Engineer: The target is coproporphyrinogen III oxidase: MALQHEFVFVSNEKKGLDFIGIDWIELCFLYKEEATIDECVVLSDELIVYLLDFTHWIPTYYPAKRAEGFGIHYYGITKIEQQGAVIAEQLLCSLVNMFSLAPETIELTGQFQWGNDNNTDGEYERYVFDRDKLCQDLNSFIRLLCRVKNGEGYILHYGI

The starting design is a 75-residue minibinder: SGKAEKKLKAIAQDLLKRVYMEFEGMSEKQAEEAVGNLSADQLLEILKENADYMSLKELKELLEAAKEYKKEKAQ

In silico complex, binder last:
């Protein structure tokens, strides 16, 4: 089963949890389970890993550390609020424009992996995406980010 | 009589030991000593602050154990 990252929009109309006081992790799991299809975007781990450095340009909040920061993490839960959504929306729009130039099948070179058996040479990981599906998913994420920019809520990123 | 507390401590100690070894550079012995003296409540607090190092599966396992512990403690 391929690893995935989930991004869930949480409306300000929902009774929010003080991320300092109550079981914020449990509430985050409830929001994930309650999310409708149009409130959730799922992106492959391969895509997130390929783009991870660029996510560090996005202002974020880390509930675990109770601290502002930059970017999402591979694990755990990160929060994208209104200020970060401004940057994230622009970044994702640029990515859609870039990927729209690609062939129908996008092949990306991932990280180098050393061979395990018989001391073989390593090889680079190959990530393969359907262009139209990838852009569709990114546009869905952009729609959620626009709602956050407009002050309607925030986005929770759920790592692997 | 503490069954839920023992289960929570076992899960939490294993998780925190892994976090210390993988992300703080502790040896296994150092990690065991650091986590062995912590109460269930202390382990929970520290792991919640280190949730960024834990998978969703690990976080869910911890939460389920913590829920049972809190039920037991309230009785």
């Amino acid at each position: 089963m391929a690893l995935q990252h989930e991004f869930v929009f949480v409306s300000n109309e929902k009774k929010g949890l003080d991320f300092i006081g109550i079981d914020w992790i449990e509430l985050c799991f409830l929001y994930k389970e309650e999310a409708t299809i149009d409130e959730c975007v799922v992106l492959s781990d391969e895509l997130i890993v390929y783009l991870l450095d660029f996510t560090h340009w996005i202002p974020t909040y880390y509930p675990a550390k109770r601290a502002e920061g930059f970017g999402i993490h591979y694990y755990g839960i990160t929060k994208i609020e209104q200020q970060g959504a401004v940057i994230a929306e622009q970044l994702l729009c640029s990515l859609v424009n870039m990927f729209s130039l690609a062939p129908e099948t996008i092949e990306l070179t991932g990280q180098f992996q050393w061979g395990n058996d018989n001391n073989t040479d390593g090889e680079y990981e190959r990530y393969v995406f359907d262009r139209d599906k990838l852009c569709q998913d990114l546009n869905s994420f952009i729609r959620l980010l626009c709602r956050v920019k407009n002050g309607e809520g925030y986005i929770l990123h759920y790592g692997i | 009589s503490g069954k839920a507390e023992k289960k929570l401590k076992a899960i939490a100690q294993d998780l925190l030991k892994r976090v210390y070894m993988e992300f703080e550079g502790m040896s296994e012995k150092q990690a065991e000593e650091a986590v062995g003296n912590l109460s269930a409540d202390q382990l929970l607090e520290i792991l919640k602050e280190n949730a960024d190092y834990m998978s969703l599966k690990e976080l869910k396992e911890l939460l389920e154990a913590a829920k049972e512990y809190k039920k037991e403690k309230a009785q």

Where do they meet?

Analyst: The binder's third and fourth helices and connecting loop cover the target's helical residues Trp24, Ile25 and Phe29 and loops bearing Lys65, His73 and Ile160. These structures and outcomes are computed, not measured. Replaced residues are always the binder's, and their contact partners the target's.

Engineer: Take L56Y with K60S. Leu56 packs against Phe29, Tyr158 and Gly159, while Lys60 touches Phe29 and pairs with Glu33.

Analyst: This variant is predicted to bind much worse. Tyr56 reaches Lys32 but leaves Tyr158 and Gly159, and Ser60 loses the salt bridge. Either could be responsible.

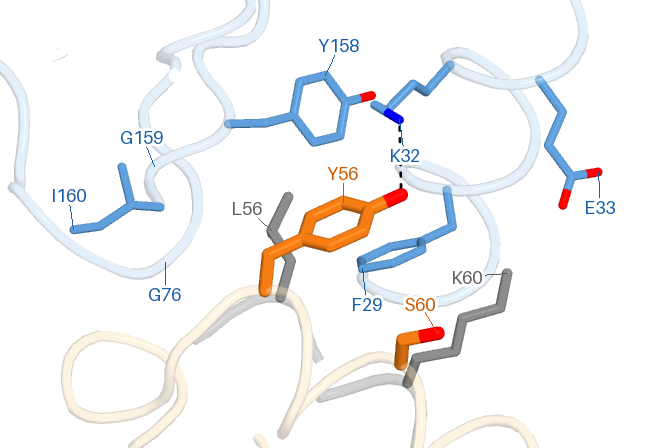
L56Y and K60S near target Phe29, Lys32 and Glu33, with old side chains gray, new ones orange and target residues blue. These views use one predicted model apiece and draw its polar contacts as dashes; the discussion ignores those that don't recur across predictions.

Engineer: What about D52T with L56A? Asp52 hydrogen-bonds to His73, and Leu56 leans on Phe29.

Analyst: The pair is predicted to be strongly deleterious. No reliable placement emerges, so the cause is unclear.

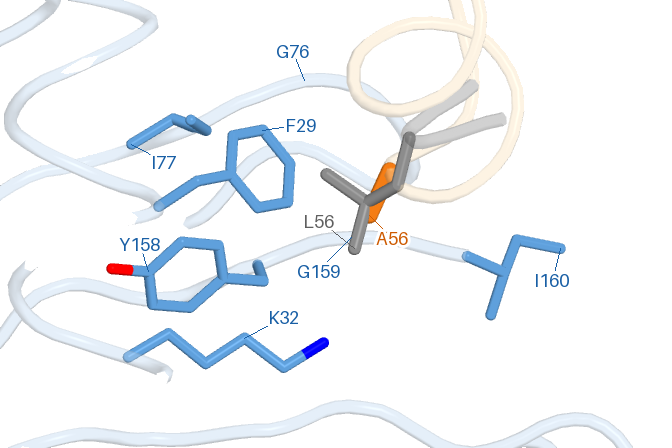
L56A beside target Phe29 and Tyr158.

Engineer: And A51R with K60D? Ala51 rests on Trp24, and Lys60 pairs with Glu33.

Analyst: Predicted binding is far worse, with no dependable pose. Arginine may crowd Trp24, and aspartate may repel Glu33.

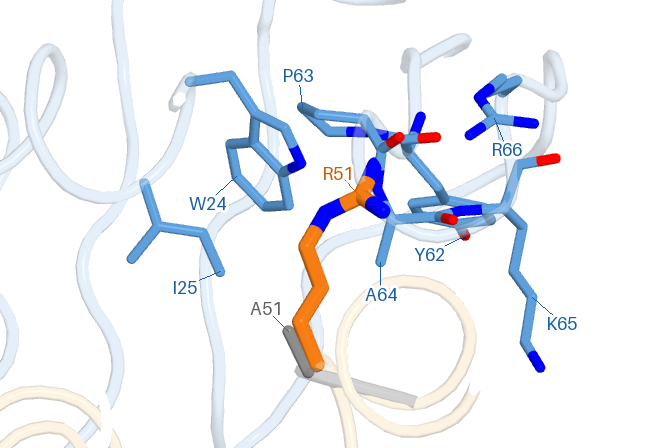
A51R, overlaid on the earlier pose, near target Trp24 and Ala64.

Engineer: Suppose A51P alone changes that Trp24 contact.

Analyst: It is predicted to bind much worse. Pro51 touches Trp24 and Ala64, but binder Met54 loses its backbone hydrogen bond to Gly76. Proline probably distorts the helix leading into that loop.

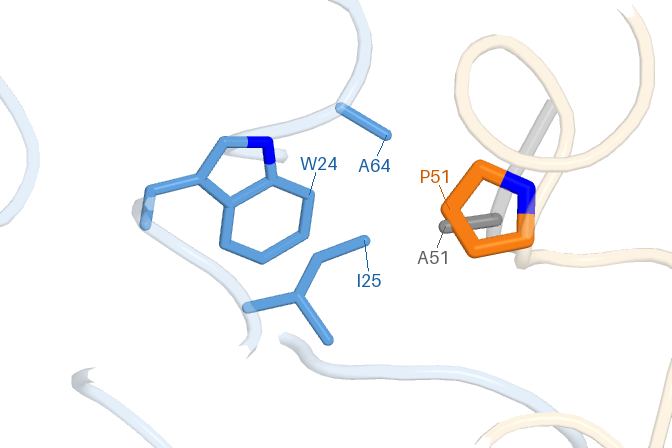
A51P with target Trp24, Ile25 and Ala64.

Engineer: How does A51V fare against the same tryptophan?

Analyst: Valine is predicted to be deleterious, though less so. It adds contacts with Ile25 and Ala64, while binder Leu56 leaves Gly159. A branched side chain may fit this spot poorly despite touching more.

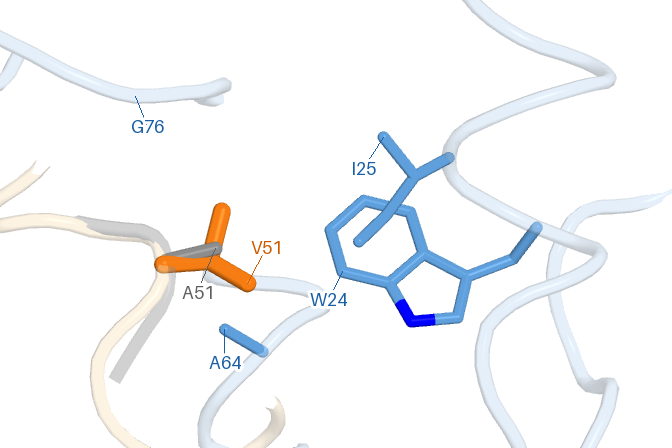
A51V with target Trp24, Ile25 and Ala64.

Engineer: N50G replaces a residue that only grazes Lys65.

Analyst: The variant is predicted to bind far worse. Gly50 has no stable partner, and binder Glu49 loses its backbone hydrogen bond to Lys65. Flexible glycine may loosen the helix.

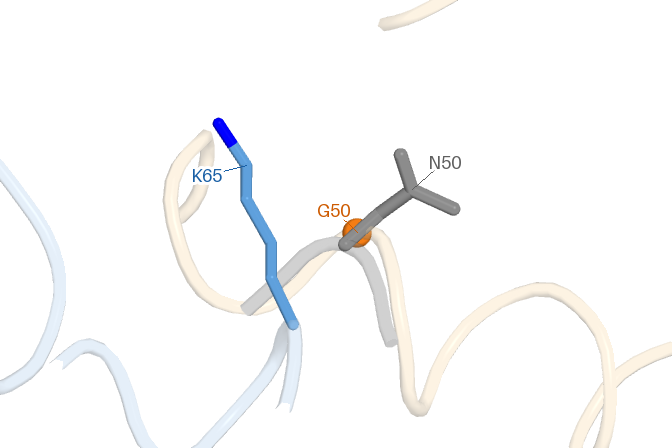
N50G near target Lys65.

Engineer: Consider A51Q with L59F. Ala51 meets Trp24, and Leu59 lies against Ile25 and Phe29.

Analyst: Together they are predicted to be severely deleterious, and the binder's position becomes uncertain. Both add bulk, so either might cause crowding.

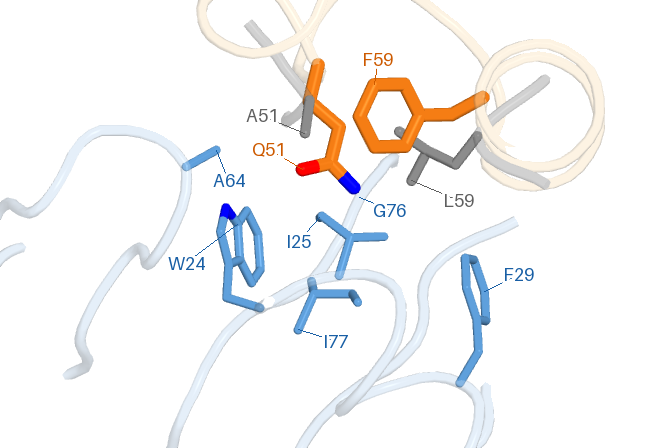
A51Q and L59F near target Trp24, Ile25 and Phe29.

Engineer: What of E49D with L63R? Glu49 has that backbone bond to Lys65, and Leu63 touches Ile25, Glu26 and Phe29.

Analyst: Again predicted binding is much worse, without a trustworthy pose. Arginine may suit this largely hydrophobic patch poorly, but the shorter aspartate could also matter.

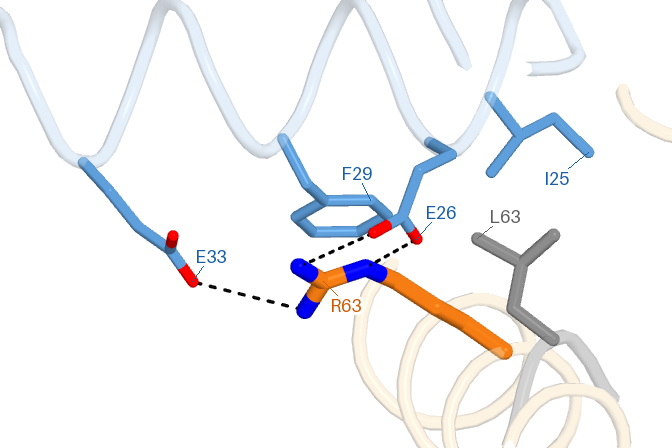
L63R near target Ile25, Glu26 and Phe29.

Engineer: L56N puts an amide where leucine meets Phe29, Tyr158 and Gly159.

Analyst: It is predicted to bind worse. Asn56 keeps Phe29 and the backbone bond to Ile160, and hydrogen-bonds to Gly159's backbone, but loses Tyr158. The new bond may not repay the cost of burying a polar group.

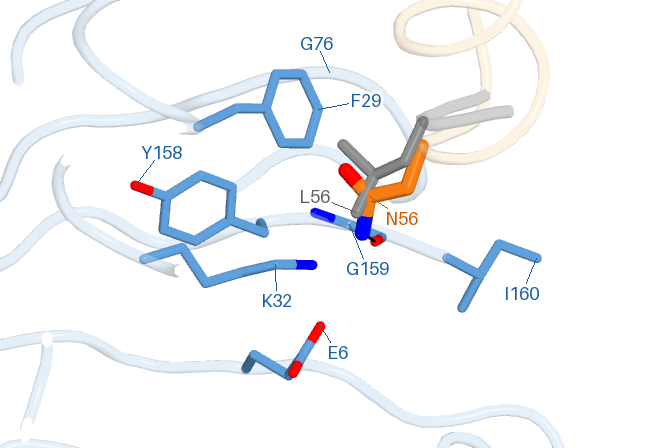
L56N with target Phe29, Gly159 and Ile160.

Engineer: And E49Y, where glutamate's only contact is the backbone bond to Lys65?

Analyst: This is predicted to bind better and becomes the best design so far. Tyr49 keeps the bond and also packs against Lys65, plausibly laying its ring along the lysine's hydrocarbon stem. That apparently outweighs two losses: binder Asp52's hydrogen bond to His73 and Leu56's contact with Gly159.

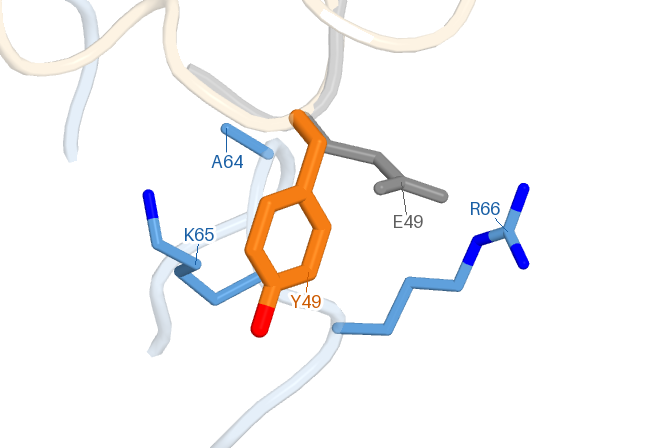
E49Y near target Ala64, Lys65 and Arg66.

Engineer: From there, take Y49E with E64K. Tyr49 lies on Lys65, and binder Glu64 has no regular partner.

Analyst: The combination is predicted to be deleterious. The packing on Lys65 disappears, and Lys64 finds no lasting contact. Losing the ring is the likelier cause, so Tyr49 stays.

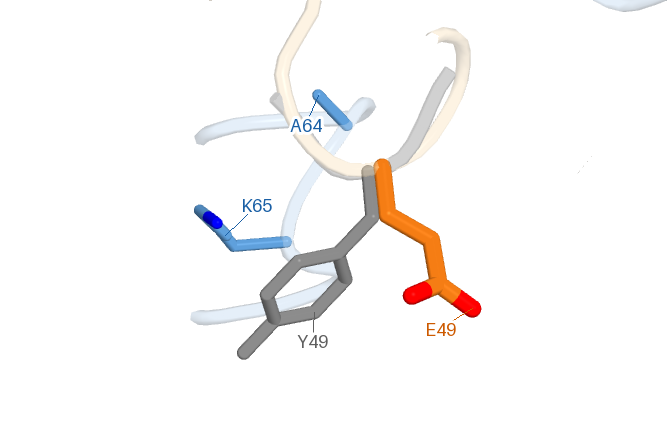
Y49E near target Ala64 and Lys65.

Engineer: How about D52E with L56T? Asp52 touches His73, and Leu56 touches Phe29 and Tyr158.

Analyst: This variant is predicted to bind far worse. Glu52 gains a salt bridge to Lys65, and Thr56 bonds to Gly159's backbone, but Thr56 leaves Tyr158 and binder Leu59 leaves Ile25. The polar gains may not offset the lost packing.

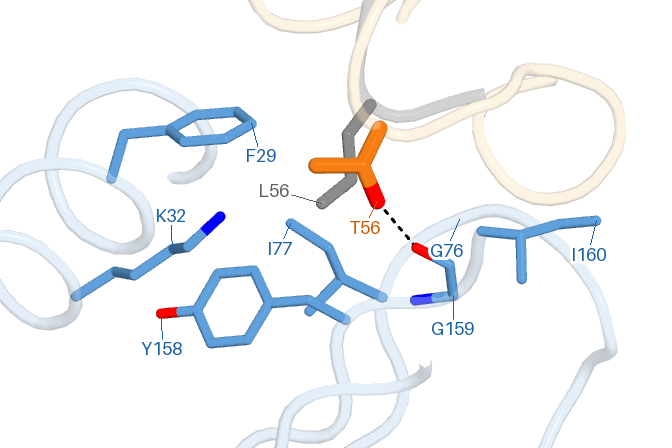
L56T with target Phe29, Tyr158 and Gly159.

Engineer: Now A51G with M54Q. Ala51 contacts Trp24, and Met54 bonds to Gly76, backbone to backbone.

Analyst: They are predicted to be strongly deleterious. Gln54 preserves the bond, but Gly51 loses Trp24 and binder Tyr49 stops packing on Lys65. The missing methyl group is a suspect, though it is not tested alone.

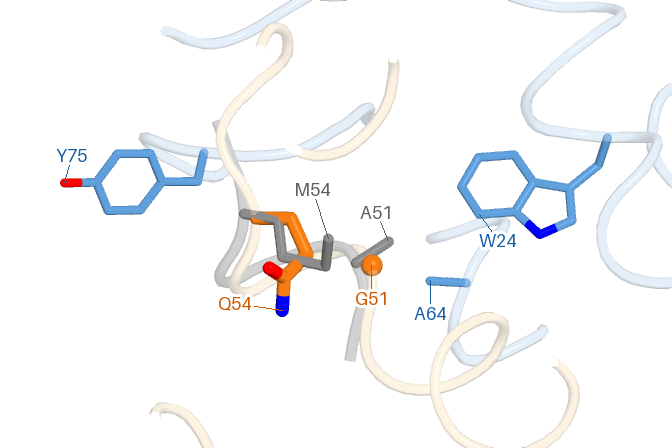
A51G and M54Q near target Trp24, Ala64 and Tyr75.

Engineer: What happens with K48N and A66W? Lys48 pairs with Asp23, and binder Ala66 makes no consistent contact.

Analyst: The variant is predicted to bind better, making it the best design so far. Asn48 trades the salt bridge for hydrogen bonds to Trp24 and Gly21's backbone, and touches Ile22. Trp66 covers Ile22 and Asp23, while binder Phe23 meets Tyr75. The wider interface probably helps, though the replacements cannot be credited separately.

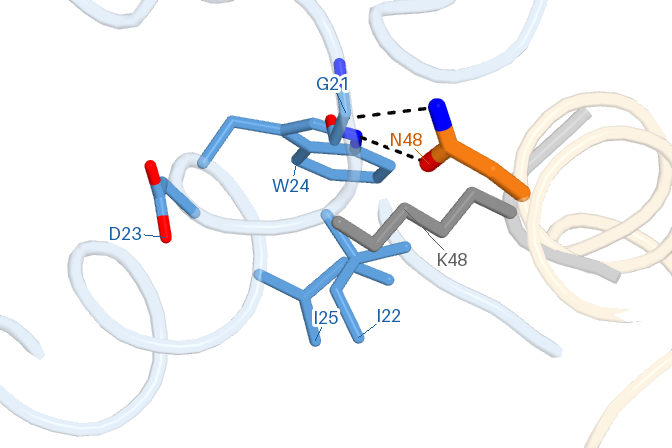
K48N with target Gly21, Ile22, Asp23 and Trp24.

Engineer: Building on that, consider S55K with L59R. Ser55 touches Tyr75, and Leu59 touches Ile25 and Phe29.

Analyst: Predicted binding becomes far worse, and no clear pose remains. A charge against Ile25 and Phe29 is probably costly, though Lys55 may contribute.

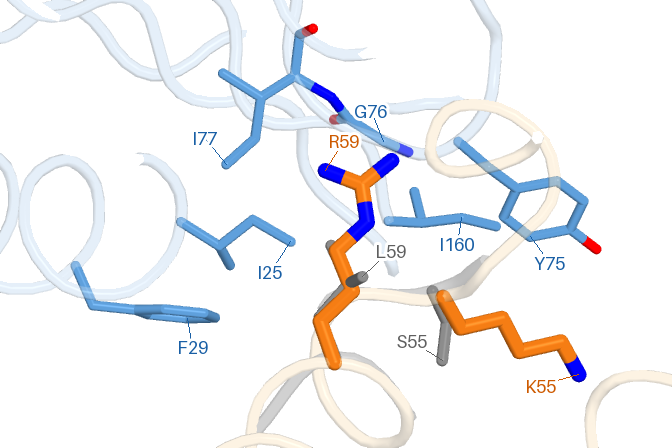
S55K and L59R, overlaid on the earlier pose, near target Ile25, Phe29 and Tyr75.

Engineer: And L44V with L56A? Leu44 just brushes Ile22, while Leu56 meets Phe29 and Tyr158.

Analyst: These are predicted to be roughly neutral, and are not carried forward. Val44 and binder Leu62 now pack on Ile22, perhaps offsetting losses elsewhere. Ala56 gives up Tyr158 but keeps Phe29 and the Ile160 backbone bond, so leucine is not indispensable in this setting.

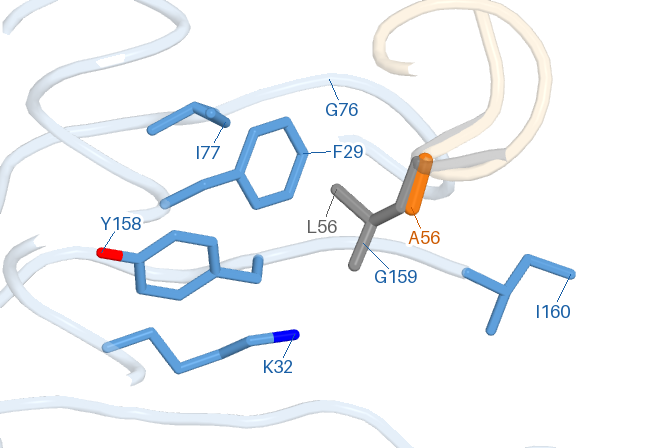
L56A with target Phe29, Tyr158 and Ile160.

Engineer: Take D52N with L59E. Asp52 now pairs with Lys65 and touches His73, and Leu59 rests on Ile25 and Phe29.

Analyst: The variant is predicted to bind much worse, with no convincing placement. Removing a salt bridge and putting a charge on a hydrophobic patch could each explain that.

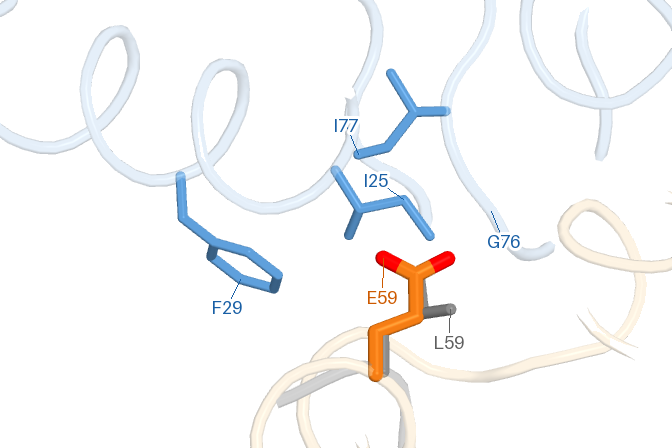
L59E, overlaid on the earlier pose, near target Ile25 and Phe29.

Engineer: What about N48D? Asn48 bonds to Gly21 and Trp24 and touches Ile22.

Analyst: It is predicted to bind about equally well, so asparagine stays. Asp48 keeps Ile22 and Trp24, and swaps the Gly21 bond for a salt bridge to target Arg66, apparently an even trade.

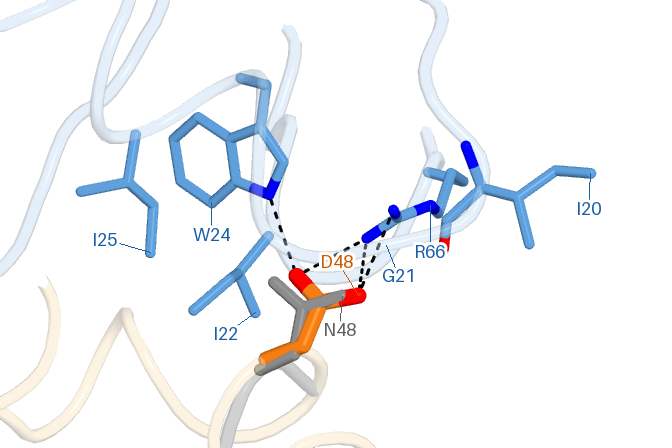
N48D with target Gly21, Ile22, Trp24 and Arg66.

Engineer: Which design is best overall?

Analyst: The one carrying K48N, E49Y and A66W, which is predicted to bind far better than the start, with a confidently modelled interface: SGKAEKKLKAIAQDLLKRVYMEFEGMSEKQAEEAVGNLSADQLLEILNYNADYMSLKELKELLEAWKEYKKEKAQ

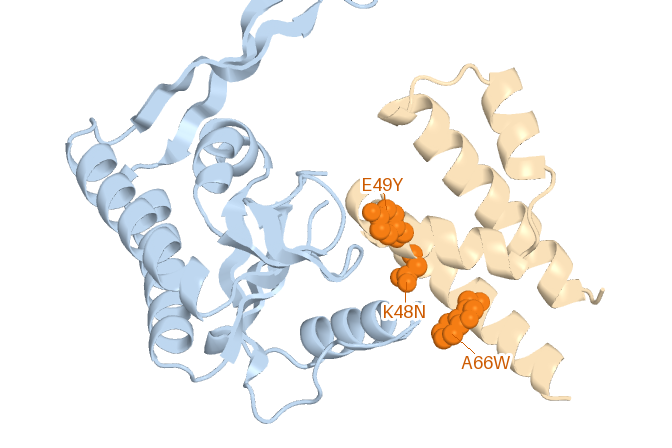
The final complex, with the target pale blue, the binder pale orange and changed side chains as orange spheres.

Engineer: So what does this target want from a binder?

Analyst: The predictions favor alanine at 51 against Trp24, tyrosine at 49 along Lys65, and a nonpolar residue at 56 against Phe29. They also favor a short polar residue at 48, asparagine or aspartate, together with tryptophan at 66 over Ile22. The backbone at 54 and 56 anchors the binder to Gly76 and Ile160. Leu59, Leu63, Lys60 and Asp52 look worth keeping, although they are only ever replaced in paired changes.

The predictions argue against glycine or proline at 50 and 51 where tried, extra bulk at 51, polar side chains at 56, and probably charges facing Ile25 and Phe29.